The target is the nucleoside diphosphate kinase regulator from Pseudomonadota.

Target sequence: MNEIRRDLAPAITLGRADHTKLNALAMAGLERMPDLADRLLEELERAKVVADEKLPEGVVRMGSSITYVTNEGKEQTVTLVYPADADIEAGRVSVMTPIGTALVGLKAGQSITWRDRADRRHKLTVVSVLAPQVA

Starting antibody Fv, with VH and VL each numbered sequentially: VH: EVQLVQSGAEVKKPGESLKISCKGSGYTFTKLDIGWVRQMPGKGLEWMGIIDPKNSKTRYSPSFQGQVTISADKSITTAYLQWSSLKASDTAMYYCARTAFFNIISYWGQGTLVTVSS VL: DIVMTQTPLSSPVTLGQPASISCRSSQSVVDFFGFTRLSWLQQRPGQPPRLLIYDEMNRYSGVPDRFSGSGAGTDFTLKISRVEAEDVGVYYCMQMVSDPYTFGGGTKVEIK

Predicted structure:
């Protein structure tokens, strides 16, 4: 059984604009992707919503560029986007994917851990988060 | 624009060595992996293995483990596929292919035809 | 090894008519992150393969919208809504979830 676990228990913090758009997106996804949509709605229900200008620096938000490193040393930079803007060549990952949903609200230094089918442990650690508007 | 340009066709005899190349351009070579795929004449596609050019770590299909060597020279953005002793059964088209993010093969080289005959 | 079984082996089609290609995996192709790592490739005569669809249903950049992918469980389908002359070639499904990565045996689409 594969599962993704985050190294956190507290509710995530989101800006007002992202919270509104993500809630609409998750509701629209309930029929096609019920497990993913339910997970996102659960996080949104728990979220602390702040004015966009008050969102702490270093928290993953829509449009953030996230640099992460795996326990195997692979370093990658991806951009978290809405589904219509996804582009695997540019490293733009849709929030409506398992890893995209898991990245929302993470901070630098936080990790996602999981076990594969061979019971090997895997870890992805967020190294840095750049706010949107970085070209 | 992203390009993978492979070395030209080869005609070899059994027992000879061979190293074919795949030069990547239009992207940061060390960010994405290069794989090799064999297509025997009139047959389908077979994954041979893959290399991470940043650290030269390789993974091979069990069918090709010990049969070929995959390597890369990041200073000239080039990946290689190498045989120490060719067999007639190595006659095939060989493609290099580059991943996109999240381990999806998105770009393919033009292919290198290797013909091994006595 | 995950076995990818494609049907049909050959699909002769009249221009402008639809084509449908099936692929079945011997086990799940959903990776740890929940991605369905099923791709569809097109190989035109004398050309290298090219990516059409990734992650089951996502059309790669520059691929015409007459190509669509779908799936349920371990059963996947590539559809071409209106076959054009340039669509002649061999189509492969591929999984990249478990080593060794494996391809289907291919489906030849040709104009009759």
């Amino acid at each position: 059984m594969n599962e993704i676990r985050r190294d956190l228990a507290p509710a995530i913090t989101l800006g007002r604009a992202d919270h509104t758009k993500l809630n609409a997106l998750a509701m629209a996804g309930l029929e096609r992707m019920p497990d993913l949509a339910d997970r996102l709605l659960e996080e949104l229900e728990r979220a602390k919503v702040v004015a966009d200008e008050k969102l702490p620096e270093g928290v993953v938000r829509m449009g953030s560029s996230i640099t992460y490193v795996t326990n195997e040393g692979k370093e990658q930079t991806v951009t978290l986007v809405y589904p219509a803007d996804a582009d695997i060549e540019a490293g733009r990952v849709s929030v409506m994917t398992p890893i995209g949903t898991a990245l929302v609200g993470l901070k630098a230094g936080q990790s996602i851990t999981w076990r594969d089918r061979a019971d090997r442990r895997h870890k992805l650690t967020v190294v840095s988060v750049l706010a949107p508007q970085v070209a | 624009e992203v390009q993978l340009v492979q070395s030209g066709a080869e005609v070899k005899k059994p027992g000879e060595s061979l190293k074919i190349s795949c030069k990547g351009s239009g992207y940061t070579f060390t960010k994405l992996d290069i794989g090799w795929v064999r297509q025997m004449p009139g047959k389908g596609l077979e994954w041979m293995g893959i290399i991470d050019p940043k650290n030269s770590k390789t993974r091979y299909s069990p069918s090709f483990q010990g049969q070929v060597t995959i390597s890369a020279d990041k200073s000239i953005t080039t990946a290689y596929l190498q045989w120490s002793s060719l067999k007639a059964s190595d006659t095939a088209m060989y493609y290099c292919a580059r991943t996109a993010f999240f381990n999806i093969i998105s770009y393919w080289g033009q292919g290198t035809l290797v013909t091994v005959s006595s | 090894d995950i076995v990818m079984t494609q049907t049909p082996l050959s699909s002769p089609v009249t221009l402008g008519q639809p084509a449908s290609i099936s692929c079945r995996s011997s086990q799940s192709v959903v990776d740890f992150f929940g991605f369905t790592r099923l791709s569809w490739l097109q190989q035109r005569p004398g050309q290298p393969p090219r990516l059409l669809i990734y992650d089951e249903m996502n059309r790669y950049s520059g691929v015409p919208d007459r190509f669509s992918g779908s799936g349920a469980g371990t059963d996947f389908t590539l559809k071409i809504s209106r076959v054009e002359a340039e669509d002649v070639g061999v189509y492969y499904c591929m999984q990249m979830v478990s080593d060794p990565y494996t391809f289907g045996g291919g489906t030849k689409v040709e104009i009759k």

All structures and binding effects here are computed, not measured, and may be mistaken.

What happens with aspartate in place of VL Tyr54, a framework residue resting against target Ile88?

Prediction: The swap is expected to hurt and is dropped. The variant cannot be placed reliably, but a short, charged side chain is probably a poor partner for isoleucine.

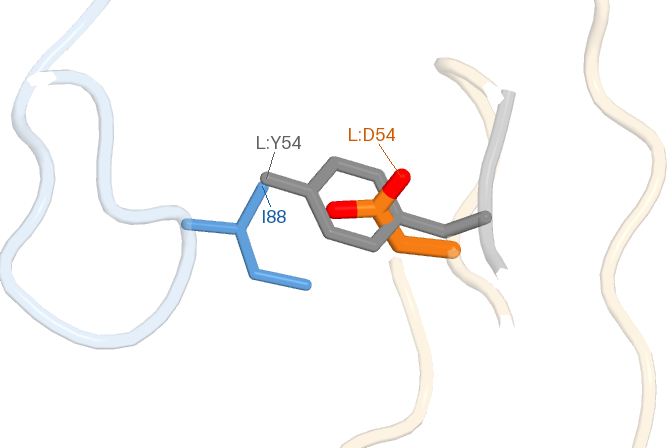
Aspartate in place of VL Tyr54 near target Ile88, with the old side chain gray, the new one orange and target residues blue. These views use one predicted model apiece and draw its polar contacts as dashes; a bond that most other predictions lack is treated as absent in the text.

How does asparagine fare in place of VL Phe35, which lies against target Thr97 and Ile99 from CDR-L1?

Prediction: The swap is predicted to be harmless but no improvement, so it is not kept. Asparagine and VL Phe33 both meet target Pro98, perhaps offsetting the lost contacts.

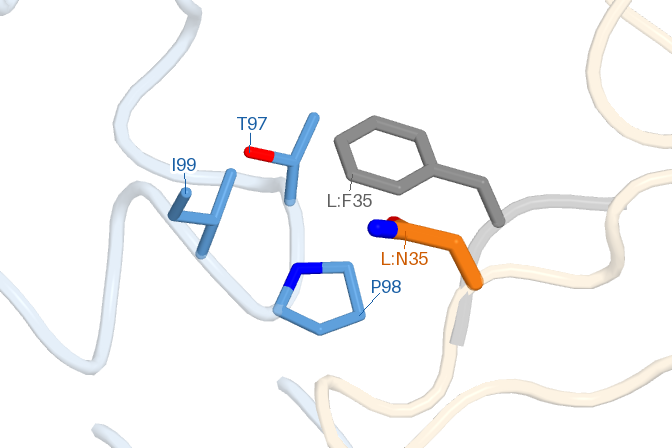
Asparagine in place of VL Phe35, with target Thr97, Pro98 and Ile99.

What about serine in place of that same VL Phe35, plus leucine in place of VH Phe102, which touches target Val78, Val93 and Ile99 from CDR-H3?

Prediction: Predicted affinity is higher, making this the best design so far. Leucine keeps hydrophobic contact with target Val93 and Ile99, while serine grazes Pro98. Neither ring seems essential, though the gain cannot be assigned to one swap.

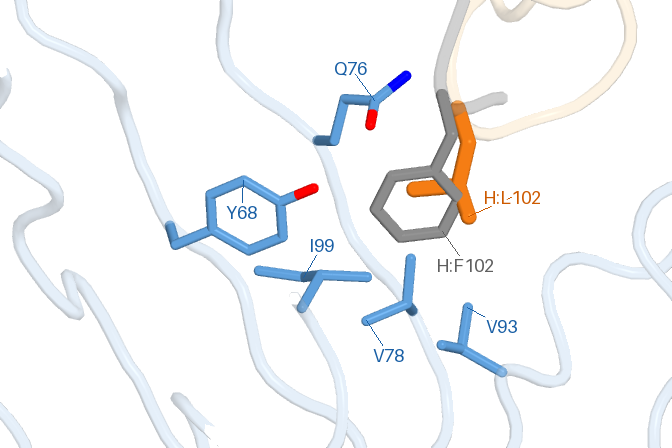
Leucine in place of VH Phe102, with target Val78, Val93 and Ile99.

VH Ser106 hydrogen-bonds to target Glu89, and VL Phe33 nestles among target Pro98, Ile99, Trp114 and Leu124. What follows from leucine in place of VH Ser106 and asparagine in place of VL Phe33?

Prediction: This step is predicted to weaken binding greatly and is discarded. No dependable structure emerges. Losing a hydrogen bond, putting a polar group in a hydrophobic patch, or both could be responsible.

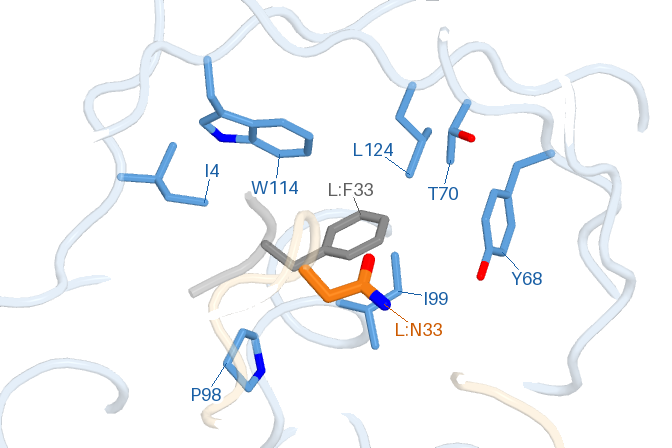
Asparagine in place of VL Phe33, laid onto the earlier design's pose, with target Pro98, Ile99, Trp114 and Leu124.

VH Asp52 in CDR-H2 forms a salt bridge with target Lys74, and VL Ser35 grazes target Pro98. How do glutamate in place of VH Asp52 and leucine in place of VL Ser35 compare?

Prediction: The pair is far inferior by the score and is dropped. The binder shifts, with leucine against target Pro98 and glutamate only brushing Lys74. The bridge may depend on side-chain length as well as charge, though leucine could also cause the shift.

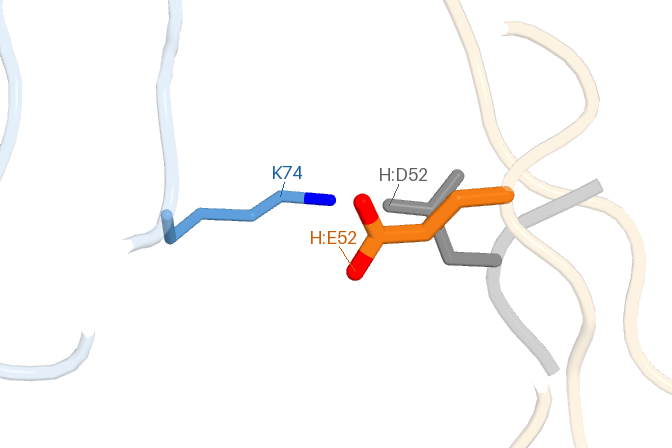
Glutamate in place of VH Asp52, with target Lys74.

What does leucine do in place of VL Phe33, the ring among target Pro98, Ile99, Trp114 and Leu124?

Prediction: It is predicted to be helpful and is kept. Leucine still touches target Ile99 and Trp114, and a backbone hydrogen bond forms with target Arg39. A smaller hydrophobic group may let the loop settle more comfortably.

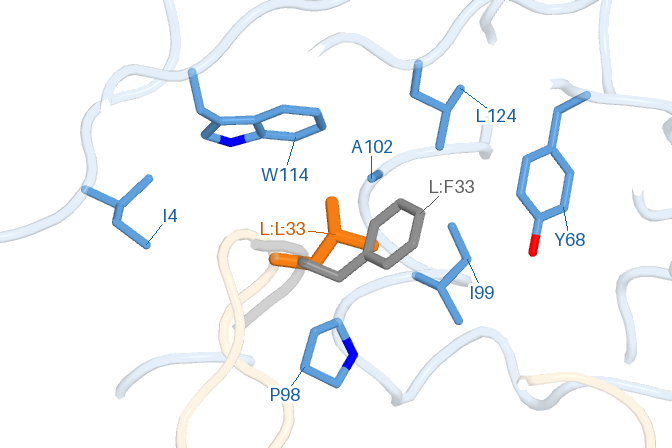
Leucine in place of VL Phe33, with target Pro98, Ile99, Trp114 and Leu124.

VH Asp33 in CDR-H1 also bridges to target Lys74, while VL Gly34 skims target Pro98. What comes of threonine in place of VH Asp33 and alanine in place of VL Gly34?

Prediction: Predicted affinity is lower, and neither swap stays. Threonine touches target Lys74 without pairing charges, and alanine skims target Arg39 and Pro98. VH Thr30 gains a backbone hydrogen bond to that lysine, and VH Phe101 trades target Ile88 for Val78. The lost bridge may contribute, but its effect is not isolated.

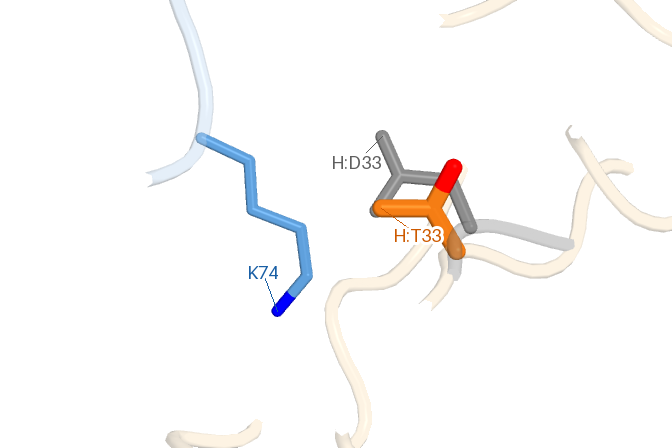
Threonine in place of VH Asp33, with target Lys74.

VH Ala100 sits against target Ile88, and VL Ser35 lightly touches target Pro98. What is the effect of valine in place of VH Ala100 and asparagine in place of VL Ser35?

Prediction: The step is expected to hurt badly and is rejected. The modelled placement is uncertain. Asparagine is tolerated at VL 35 in the starting design, so suspicion falls on valine crowding target Ile88.

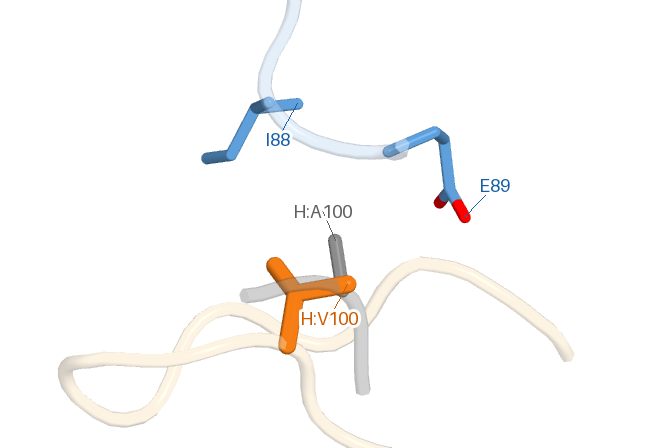
Valine in place of VH Ala100, with target Ile88 and Glu89.

What about glycine in place of VH Asp52, the partner of target Lys74, and phenylalanine in place of VH Arg59, which has no lasting target contact?

Prediction: The pair is predicted to be very harmful and is left behind. Neither new residue engages the target consistently. As with glutamate, the lost bridge is a plausible cause, though phenylalanine may share the blame.

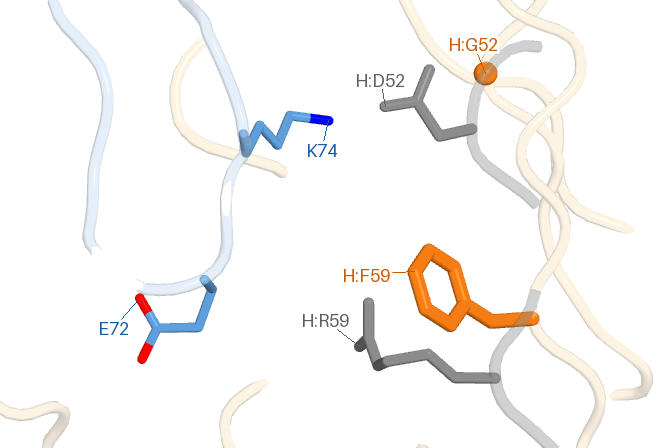
Glycine in place of VH Asp52 and phenylalanine in place of VH Arg59, with target Glu72 and Lys74.

VH Arg98 forms a salt bridge with target Glu89. VH Phe101 contacts target Thr77 and the loop from Ile88 to Gly91, bonding backbone to backbone with Ile88. How do threonine in place of VH Arg98 and valine in place of VH Phe101 fare?

Prediction: Predicted affinity is much lower, so both are dropped. Threonine finds no stable partner, and valine reaches only target Ile88. VH Ala100 loses target Ile88, and VH Tyr107 replaces VH Ser106 in hydrogen-bonding to target Glu89. Lost charge and reduced bulk may both loosen the hold on this loop.

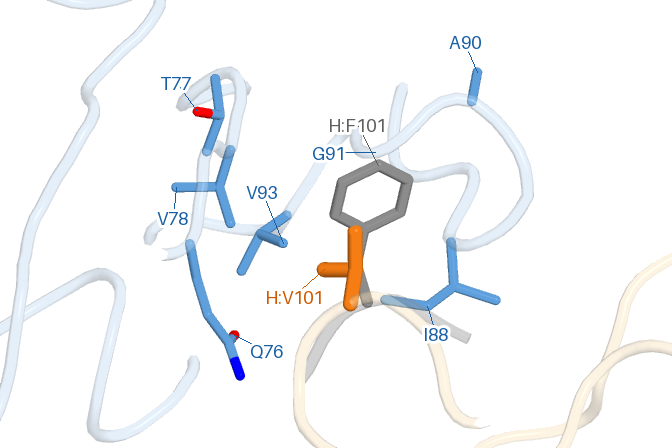
Valine in place of VH Phe101, with target Thr77, Ile88, Ala90 and Gly91.

VL Phe32 touches target Ile4, Trp114 and His122, while VL Ser35 brushes target Pro98. What happens with alanine in place of VL Phe32 and phenylalanine in place of VL Ser35?

Prediction: The result is far inferior by the score and is set aside. Alanine touches target His122 and makes a backbone hydrogen bond with Trp114, as VL Asp31 does with target Asn2. Phenylalanine covers target Thr97 and Ile99, but VH Leu102 and VL Leu33 lose that isoleucine. The restored ring may displace its neighbors, while alanine probably covers Trp114 poorly.

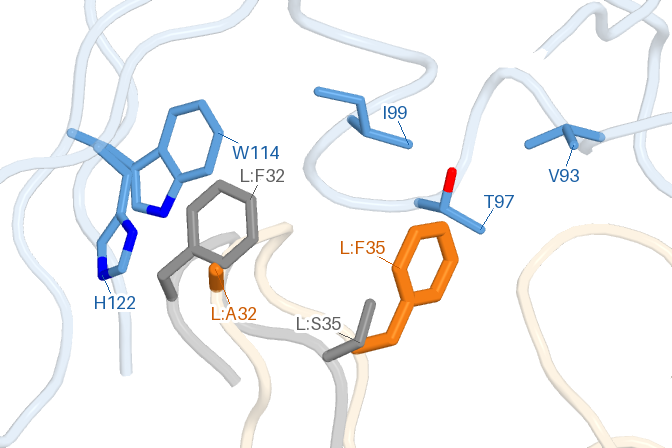
Alanine in place of VL Phe32 and phenylalanine in place of VL Ser35, the old binder laid onto the new pose, with target Thr97, Ile99, Trp114 and His122.

What follows from glutamine in place of VH Asp33, which bridges to target Lys74, and tryptophan in place of VL Tyr54, which meets target Ile88?

Prediction: Predicted affinity is about the same, and the best design so far stands. Each residue keeps its partner, though the salt bridge goes. Either both swaps are tolerated or their effects cancel.

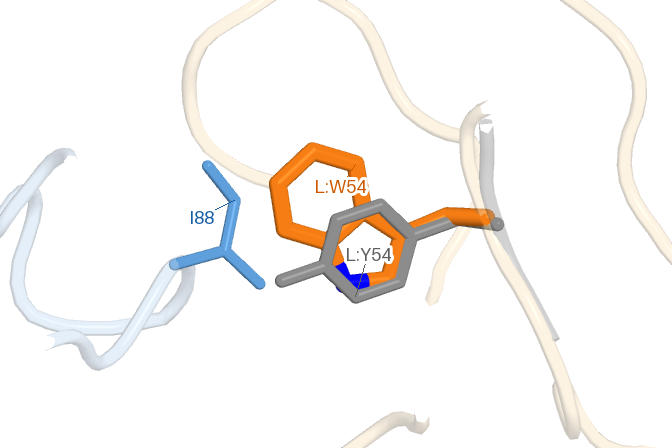
Tryptophan in place of VL Tyr54, with target Ile88.

VH Phe101 lies along target Thr77 and the Ile88 loop, and VL Phe32 meets target Ile4, Trp114 and His122. What about isoleucine in place of VH Phe101 and tryptophan in place of VL Phe32?

Prediction: Together they are predicted to strengthen binding, and both carry forward. Isoleucine fits against target Val78, Ile88, Gly91 and Val93, and tryptophan against target Thr70, Trp114 and His122. VH Tyr107 loses target Glu89. A closer hydrophobic fit at either site could explain the gain.

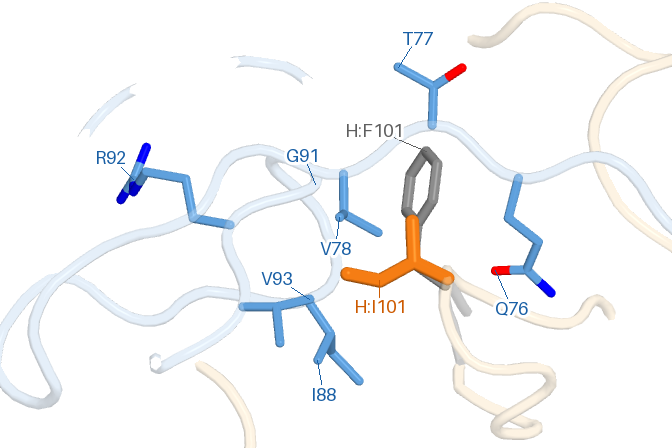
Isoleucine in place of VH Phe101, with target Val78, Ile88, Gly91 and Val93.

VH Arg98 pairs with target Glu89, while VL Gly34 only skims target Ile4 and Pro98. How do lysine in place of VH Arg98 and glutamate in place of VL Gly34 compare?

Prediction: The pair is superior by the score and joins the best design so far. Lysine preserves the salt bridge. Glutamate bridges to target Arg39, hydrogen-bonds to Trp114 and lies against Ile4 and Trp114. VL Val30 gains target Ile4, while VL Leu33 loses its bond to target Arg39. Glutamate's new contacts offer a plausible reason, but neither swap is tested alone.

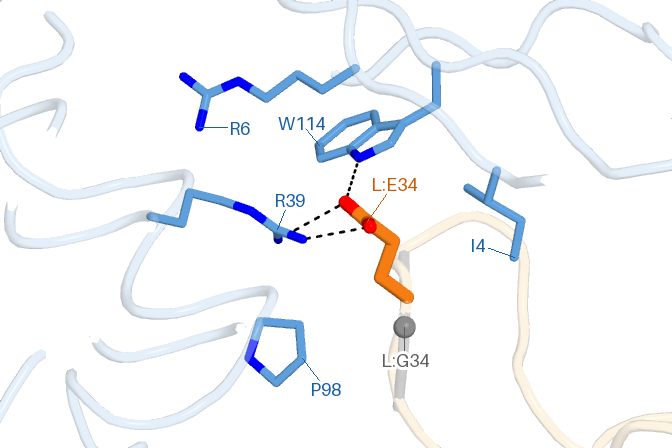
Glutamate in place of VL Gly34, with target Ile4, Arg39, Pro98 and Trp114.

What does proline do in place of VL Asp31, which makes only glancing contact with target Ile4?

Prediction: It is predicted to weaken binding sharply and is not kept. Proline grazes target Arg117, VL Val30 loses target Ile4, and VL Trp32 trades target Thr70 and His122 for Arg39. Proline's restricted backbone probably reshapes CDR-L1.

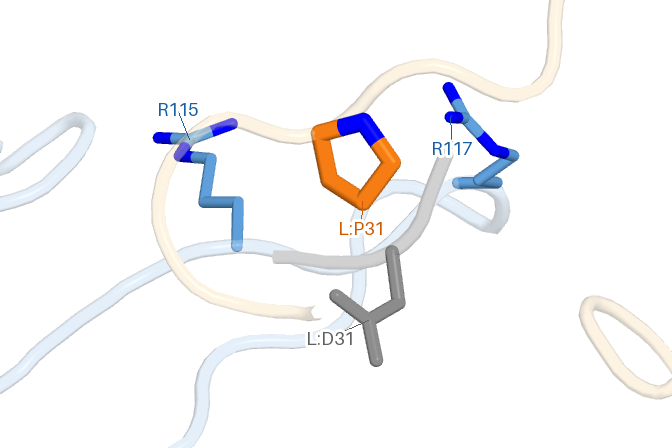
Proline in place of VL Asp31, the old binder laid onto the new pose, with target Arg115 and Arg117.

The best design overall carries VH Lys98, Ile101 and Leu102 with VL Trp32, Leu33, Glu34 and Ser35. It is far superior to the start by the score, and its interface is modelled with confidence.

Final sequence: VH: EVQLVQSGAEVKKPGESLKISCKGSGYTFTKLDIGWVRQMPGKGLEWMGIIDPKNSKTRYSPSFQGQVTISADKSITTAYLQWSSLKASDTAMYYCAKTAILNIISYWGQGTLVTVSS VL: DIVMTQTPLSSPVTLGQPASISCRSSQSVVDWLESTRLSWLQQRPGQPPRLLIYDEMNRYSGVPDRFSGSGAGTDFTLKISRVEAEDVGVYYCMQMVSDPYTFGGGTKVEIK

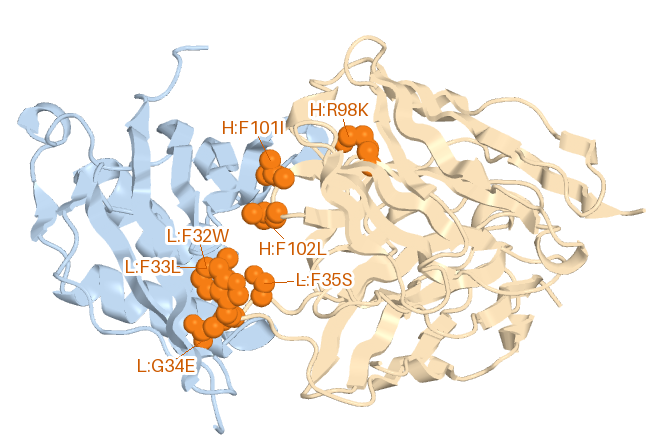
The final complex, with the target pale blue, the binder pale orange and side chains that differ from the start as orange spheres.

The predictions favor a binder that surrounds target Ile88 and Glu89. The isoleucine is met by small VH Ala100, hydrophobic VH Ile101 and Ile104, and aromatic rings at VL 54 and 60. The glutamate takes a positive charge at VH 98 and hydrogen bonds from VH Ser106 and VL Tyr60. Aliphatic side chains at VH 101, VH 102 and VL 33 suit target Val78, Val93 and Ile99, while a large aromatic at VL 32 suits target Trp114 and His122. Favored charge pairs join VH Asp52 to target Lys74 and VL Glu34 to target Arg39, whereas the bridge from VH Asp33 seems more negotiable.

The predictions disfavor aspartate at VL 54 and proline at VL 31. With less certainty, since these swaps come in pairs, they also argue against replacing VH Asp52 or Ser106, enlarging VH Ala100, removing the charge at VH 98, shrinking VL 32, making VL 33 polar or returning bulk to VL 35.